# Side-chain choices in a minibinder for a YfiR family protein

The target is a YfiR family protein from Comamonadaceae.

Target sequence: MGKKTWLMCVCSLVLSGVCGTARADEASVTLQLRRLVAGVIEYSQWPQMKAPLLVCVAGHDALERSLREHPLRSRHGELDIRHVSTTDAGNLDECEVLYVGNLSDAYAENLLRPLVGKPVVTIRQNPTHCSEISFFCIYLYAMPAAFEVNLDLVARSGVRLNPWVLTLAQPDAQKQP

Starting binder sequence: MSREYKVRVRLRFRDPNGRPVFIEFLISDDGFDVRVVNKNIPDEKRRKYEEIAREFLEPALRR

Folding the sequences together gives this model.
């Protein structure tokens, strides 16, 4: 009497992580930035909004990759992620959100200045000085974390911000032992 | 008695004369403090701005 042939199923839950302390810091920052982008979208109302919402990313490949690989869900529907090249920015007027990461202040200003008064939520990472040409300036390595909002620019844009957006800079883990 | 702050949020706007005003929220686990950062604002106007900003943000921070 023959034995039946069957497939062996080996289920091995392996967490194959790269063990690197420097990478842990960048991954934590990227998660905070994802939370910021998600919250900006949740807490913003654009005067005219097209589906899908376009999130444009300049100078932050880790954030861009994260948003593409693990798409956010929003109350406004699906999101598209666009790469902004340092050599060809494209039409940034189409963006609902523009994130400007690790770029020089001069180049960041070239991206941001044409958008002043337009309904684009603009976020500038770590500027030398927070200029009046982005909605938000964020300082990722400040202690404590720091966040600036240009309310006059927001008002001129036609985008309405819910005050809850101001809580997005709060870290998730702050419990004491 | 110093409070340990987790986040600093600065709001920038212009007053009717076009001068920049900065209001700073210093957020901790159990609340927040509000202050006008500008050096040359009369104390009465400073307190008015701080009270308005506190009333604006307090409901959001307590939810």
């Amino acid at each position: 009497m023959g034995k039946k042939t069957w497939l062996m199923c080996v289920c091995s839950l392996v967490l194959s992580g790269v063990c690197g302390t420097a990478r842990a810091d960048e991954a934590s920052v990227t998660l905070q930035l994802r939370r910021l982008v998600a919250g900006v979208i949740e807490y913003s109302q654009w005067p005219q909004m097209k589906a899908p919402l376009l999130v444009c990313v300049a100078g932050h490949d880790a954030l861009e990759r994260s948003l593409r690989e693990h798409p956010l869900r929003s109350r406004h529907g699906e999101l598209d992620i666009r790469h902004v090249s340092t050599t060809d920015a494209g039409n940034l007027d189409e963006c609902e959100v523009l994130y400007v990461g690790n770029l020089s202040d001069a180049y960041a200003e070239n991206l941001l200045r044409p958008l002043v008064g337009k309904p684009v939520v603009t976020i500038r990472q770590n500027p030398t000085h927070c200029s009046e040409i982005s909605f938000f300036c964020i300082y990722l390595y400040a202690m404590p974390a720091a966040f600036e909002v240009n309310l006059d620019l927001v008002a001129r844009s036609g985008v309405r911000l819910n005050p809850w957006v101001l809580t997005l800079a709060q870290p998730d883990a702050q419990k004491q032992p | 008695m110093s409070r340990e702050y987790k986040v600093r949020v600065r709001l920038r706007f212009r007053d009717p004369n076009g001068r920049p005003v900065f209001i700073e929220f210093l957020i901790s686990d159990d609340g927040f403090d509000v202050r006008v950062v500008n050096k040359n604002i009369p104390d009465e106007k400073r307190r008015k701005y701080e009270e308005i900003a506190r009333e604006f943000l307090e409901p959001a921070l307590r939810r």

Every structure and every effect on binding described here is a computational prediction, not a measurement.

## The paired strand and the helix

The first variant makes two substitutions in the starting binder, Arg10Glu and Asp29Gln. There is reason to expect that they make binding much weaker. Arg10, on the binder's first strand, forms backbone hydrogen bonds with target Phe147 and Val149, as neighboring strands do in a sheet, and lies against target Glu148. Asp29, in a binder loop, has no consistent partner. The variant cannot be placed reliably on the target, so its contacts are unknown. Repulsion between the new glutamate and target Glu148 is plausible, although the two substitutions cannot be separated. The starting binder remains the template, meaning the best design so far, from which each variant is made and against which it is judged.

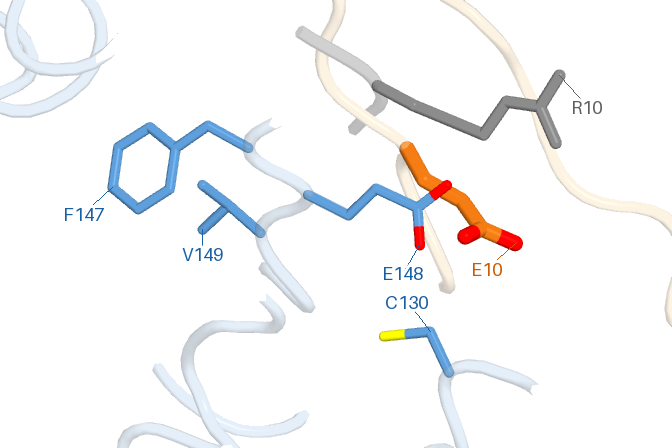
Arg10Glu, with the old side chain in gray, the new one in orange, and target Cys130, Phe147, Glu148 and Val149 in blue. Dashes in these pictures mark polar contacts in a single prediction; the text follows the consensus of the predictions, so the two can differ.

The combination of Val7Gly and Leu57Phe is predicted to be highly favorable for binding. On the first strand, Val7 rests against target Ala169 and Gln170, whereas glycine only grazes target Pro144, Ala145 and Ala169. On the binder's helix, Leu57 meets target Leu166, and the larger phenylalanine reaches target Pro163 as well. Binder Leu61 also gains contact with target Leu166. The ring may cover this nonpolar patch more fully while glycine lets the binder settle, but either could account for the gain. Both substitutions enter the template.

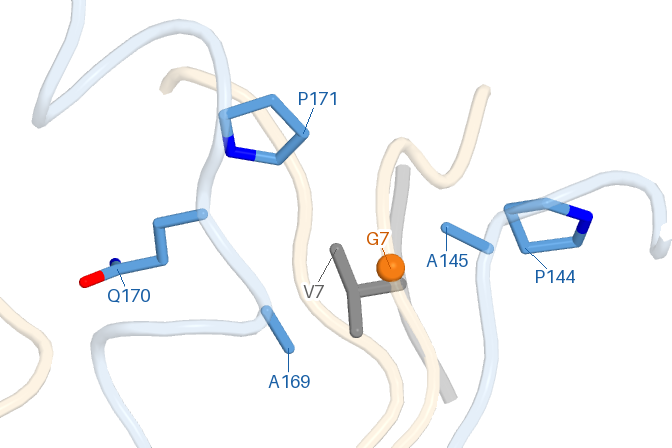
Val7Gly beside target Pro144, Ala145, Ala169, Gln170 and Pro171.

Provided Arg12Lys and Leu61Phe are present, the binder's hold on the target is expected to loosen. Arg12, on the first strand, forms salt bridges with target Glu132 and Glu148, donates a hydrogen bond to the backbone of target Cys130 and touches target Asn150. Lysine keeps the strand pairing, but of those partners it retains only Glu132. On the helix, Phe61 meets target Leu166 and Thr167 just as leucine does. The visible losses therefore point to position 12, where lysine's single amine probably cannot replace arginine's broad guanidinium group, though the phenylalanine may also carry a cost.

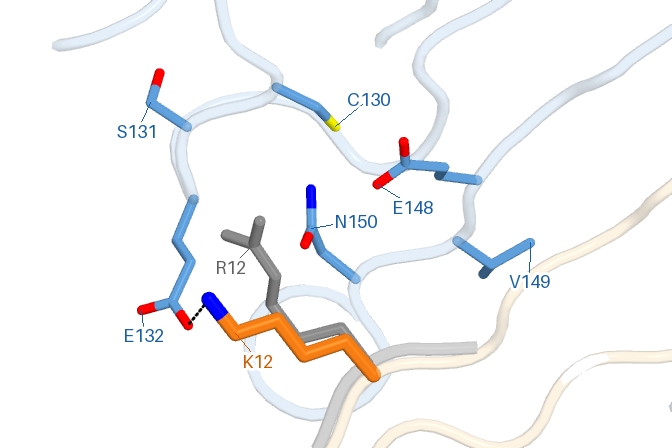
Arg12Lys among target Cys130, Glu132, Glu148 and Asn150.

Here's the takeaway for Tyr5Trp with Ala60Asn: predicted binding deteriorates sharply. At binder loop position 5, either ring only brushes target Pro144. On the helix, Asn60 preserves alanine's contact with target Trp164 and adds a hydrogen bond to it, but binder Leu61 loses target Leu166. Asparagine suits a helix less well than alanine and may disturb the packing next door. Whichever substitution is responsible, an extra hydrogen bond does not guarantee a better interface.

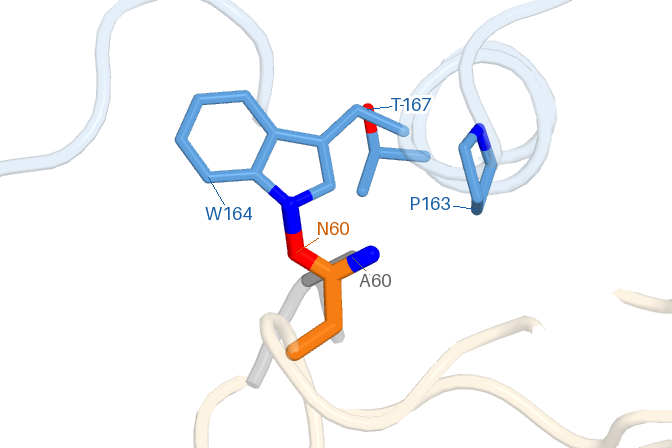
Ala60Asn with target Pro163, Trp164 and Thr167.

There is reason to expect that Tyr5Ile with Ala60Lys makes binding weaker. Ile5 sits more fully against target Pro144 than tyrosine does, and Lys60 touches target Pro163 in addition to Trp164. These added contacts do not explain the decline. Placing a charge beside nonpolar rings could be costly, but the effect of position 60 is again entangled with that of position 5.

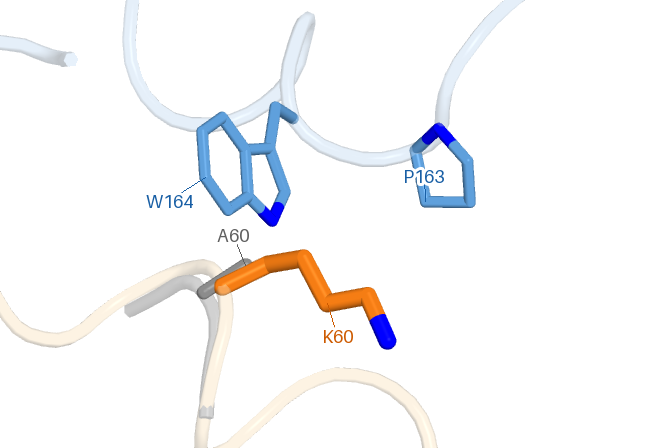
Ala60Lys near target Pro163 and Trp164, with the old binder laid onto the new pose.

Gly7Phe, on its own, is computed to be unfavorable for binding. Where glycine makes only glancing contact, the ring lies against target Ala145, Ala146, Phe147 and Ala169. Elsewhere, however, binder Phe25 loses target Leu166, and binder Leu61 loses target Thr167. A bulky group on this strand may act as a wedge, gaining local contacts at the expense of those with the target's helical surface.

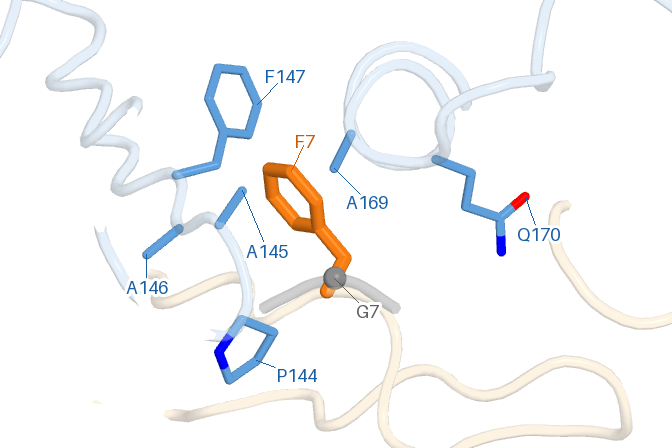
Gly7Phe among target Ala145, Ala146, Phe147 and Ala169.

With Leu61Asn present, the binder's modelled hold loosens greatly. Leucine reaches from the binder's helix to target Leu166 and Thr167, whereas asparagine leaves both and just skims target Gln170. New contacts from binder Ala60 to target Pro163 and from binder Arg63 to target Trp164 do not compensate. Asparagine is branched like leucine but polar, so this single substitution suggests that hydrophobic packing matters at position 61.

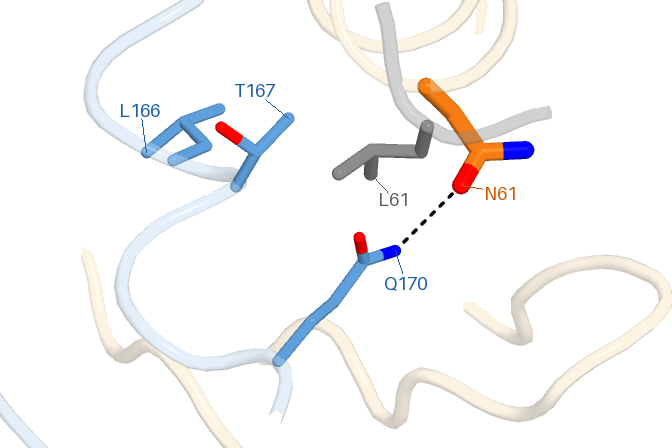
Leu61Asn opposite target Leu166, Thr167 and Gln170.

The takeaway for Arg14Leu with Phe57Leu is that predicted binding deteriorates severely. On the first strand, Arg14 forms a salt bridge with target Glu132, and its backbone makes a hydrogen bond to target Asp152. Leucine loses both, though it still touches that aspartate. On the helix, returning position 57 to leucine gives up target Pro163, and binder Leu61 loses target Leu166. Polar and nonpolar contacts disappear together, so this variant alone cannot say which loss matters more.

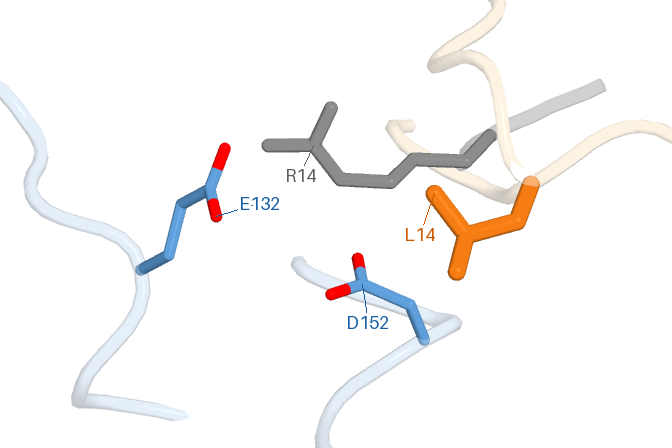
Arg14Leu beside target Glu132 and Asp152.

There is reason to expect that Arg10Lys makes binding to the target weaker. Lysine retains the backbone hydrogen bonds with target Phe147 and Val149 and the contact with target Glu148, so the contacts offer no explanation. Since both side chains are positive, arginine's reach or shape may contribute something that charge alone does not. The template still carries only Val7Gly and Leu57Phe.

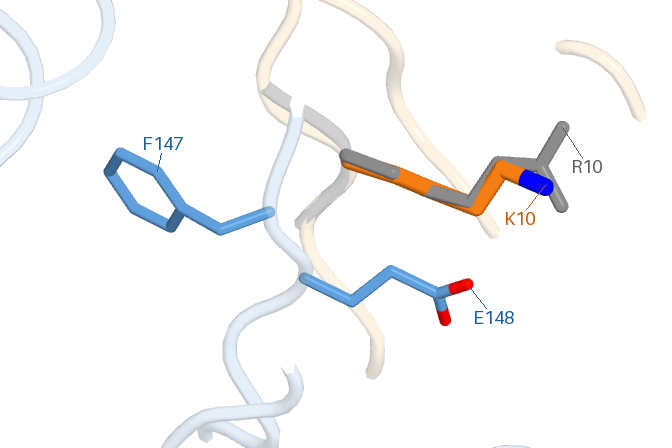
Arg10Lys alongside target Phe147 and Glu148.

## The second strand, the helix end and the target's acidic patch

Ile27Phe is predicted to be favorable for binding. On the binder's second strand, isoleucine touches target Gln170, while phenylalanine spans target Ala169 and Gln170. The backbone of binder Lys6 also gains a hydrogen bond to target Gln174. The broad ring probably gives this stretch of the target a better surface to lie against. Phe27 joins Gly7 and Phe57 in the template.

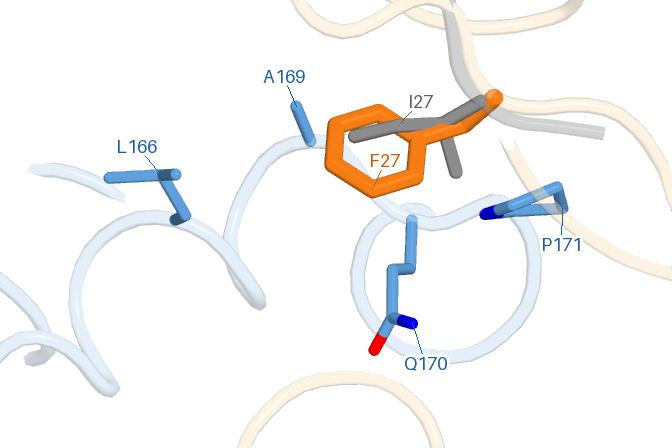
Ile27Phe with target Leu166, Ala169, Gln170 and Pro171.

Provided Tyr5Phe and Leu61Arg are present, the binder's hold is expected to loosen. Position 5 remains in marginal contact with target Pro144. Leu61, in this template, lies against target Leu166 and Thr167 and hydrogen-bonds through its backbone to target Gln170. Arginine trades all of that for a faint touch on target Trp164. Binder Phe57 picks up target Thr167, but binder Lys6 loses its bond to target Gln174. A charged side chain in leucine's place is the likelier cause, although it is not tested alone.

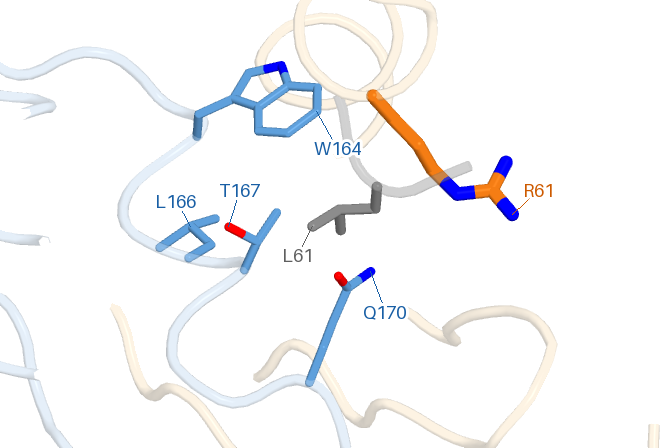
Leu61Arg near target Trp164, Leu166, Thr167 and Gln170.

Here's the takeaway for Arg14Leu by itself: computed binding holds roughly steady. Position 14 again loses its salt bridge with target Glu132 and its hydrogen bond to target Asp152. Binder Arg12 exchanges its bonds to target Cys130 and Glu148 for a salt bridge with target Asp152, which may compensate, and binder Phe13 loses target Leu151. This tolerance suggests that Phe57Leu drives much of the decline in the earlier pair, with the caution that the templates differ. The template keeps Arg14.

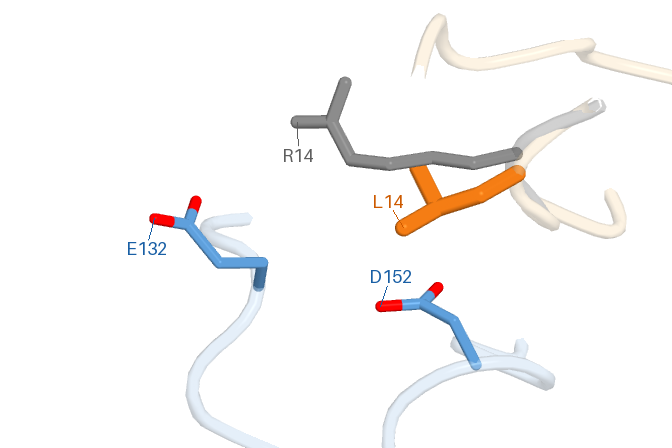
Arg14Leu with target Glu132 and Asp152.

Weaker binding is to be expected from Lys6Asp together with Arg12Met. Asp6 still touches target Pro171 but lacks the backbone hydrogen bond to target Gln174. Met12 extends the strand pairing to target Asp152, yet gives up arginine's contacts with target Cys130, Glu132, Glu148 and Asn150. Binder Arg14 swaps its hydrogen bond to target Asp152 for a salt bridge, and binder Phe13 loses target Leu151. Uncharged methionine seems a poor partner for this acidic patch, though Asp6 may share the blame.

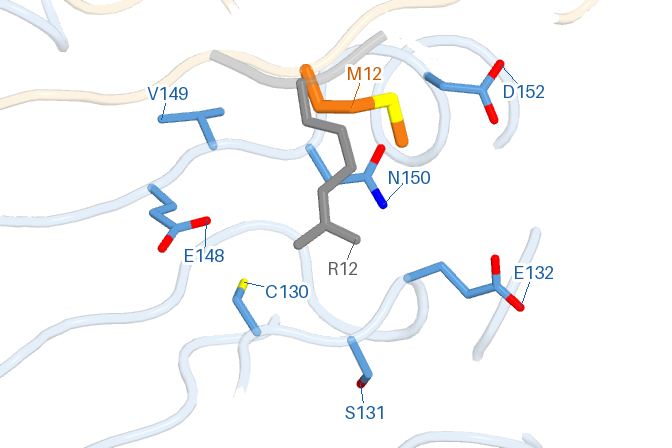
Arg12Met among target Cys130, Glu132, Glu148, Asn150 and Asp152.

Phe27Leu with Arg63Gly is unfavorable for modelled binding. Neither residue at position 63, the binder's C-terminus, has a lasting target contact. Leu27 still meets target Ala169 and Gln170, but binder Lys6 loses its bond to target Gln174, and binder Leu11 loses target Leu166. The Lys6 bond is also absent with isoleucine at position 27, which fits the idea that the ring supports neighboring contacts better than a branched side chain does. An effect of the terminal glycine cannot be excluded.

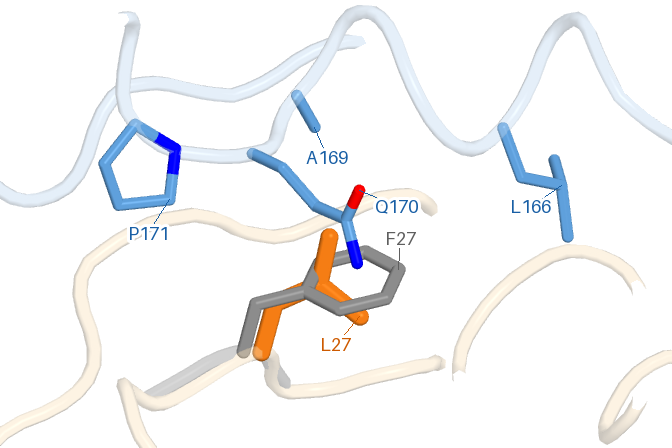
Phe27Leu facing target Leu166, Ala169, Gln170 and Pro171.

## The loops and the last turn of the helix

With Asp29Tyr and Leu61Phe in place, the binder's hold is predicted to loosen. Asp29 scarcely reaches target Pro171 from its loop, whereas tyrosine rests on target Pro171 and Ala173. Phe61 keeps leucine's contacts with target Leu166, Thr167 and Gln170, and binder Val9 gains target Ala169. The contacts do not account for the result. Both variants containing Leu61Phe fare worse, hinting at a poorer fit for the ring, but each carries a second substitution.

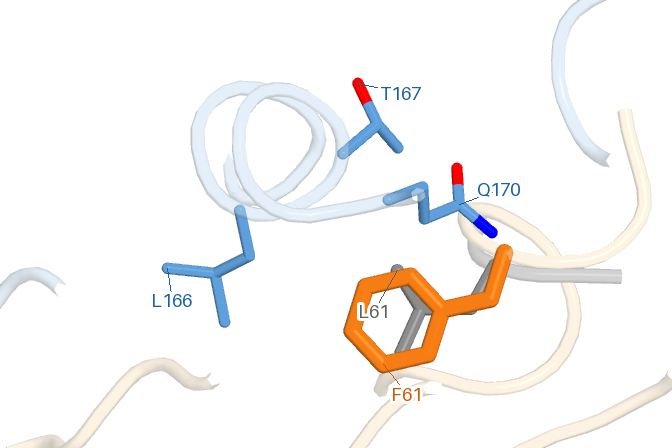
Leu61Phe beside target Leu166, Thr167 and Gln170.

For Arg3Lys, the takeaway is that predicted binding stays about the same. Neither side chain makes sustained contact with the target from this loop near the binder's N-terminus, so a swap that preserves the charge probably has little to disturb. The template keeps Arg3.

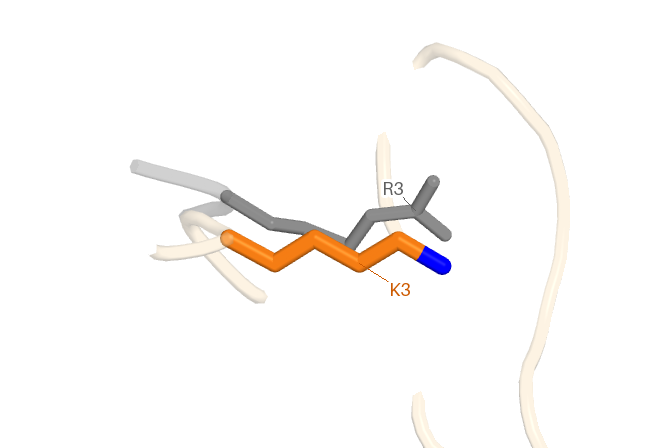
Arg3Lys, with no target residue close enough to be drawn.

There is reason to expect that Leu61Pro makes binding much weaker. Leucine's contacts with target Leu166, Thr167 and Gln170 vanish, and the binder shifts on the target. Binder Lys6 loses its bond to target Gln174, and binder Arg12 loses target Asn150. Proline lacks the backbone amide hydrogen that a helix uses, so it may distort this turn as well as remove leucine's packing.

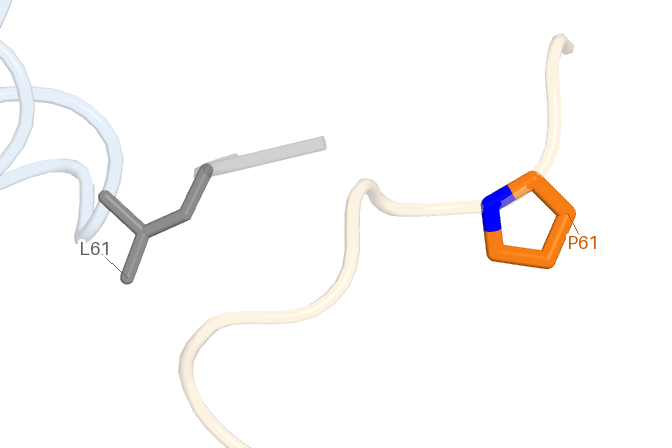
Leu61Pro, with the old binder laid onto the new pose and no target residue close enough to be drawn.

## The whole interface

The best design carries Val7Gly, Ile27Phe and Leu57Phe. It is predicted to bind far better than the starting binder, and its interface is modelled with confidence.

Final binder sequence: MSREYKGRVRLRFRDPNGRPVFIEFLFSDDGFDVRVVNKNIPDEKRRKYEEIAREFFEPALRR

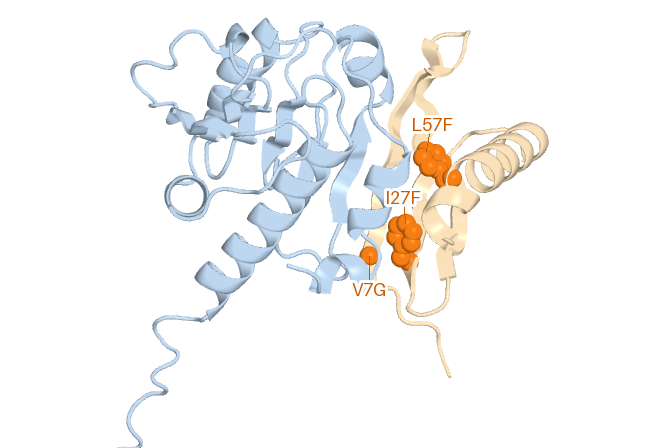
The final complex, with the target in pale blue, the binder in pale orange and the side chains that differ from the start as orange spheres.

The predictions favor a binder strand whose residues 8, 10 and 12 pair through the backbone with target Ala145, Phe147, Val149 and Leu151, while binder Val9, Leu11 and Phe13 supply nonpolar contacts. Near target Glu132 and Glu148, they favor arginine at position 10, where even lysine falls short, and probably at position 12. Position 14 tolerates leucine.

Against the target's surface from Pro163 to Gln170, they favor hydrophobic binder side chains of particular shapes: phenylalanine at 27, leucine at 61 and, on less direct evidence, phenylalanine at 57. Small residues appear to suit positions 7 and 60, although position 60 is never varied alone.

They argue against a bulky ring at position 7, asparagine or proline at 61 and, more tentatively, a negative charge at 10 or arginine or phenylalanine at 61. They also give little reason to add contacts for their own sake, since several variants gain partners at the substituted position yet are predicted to bind less well.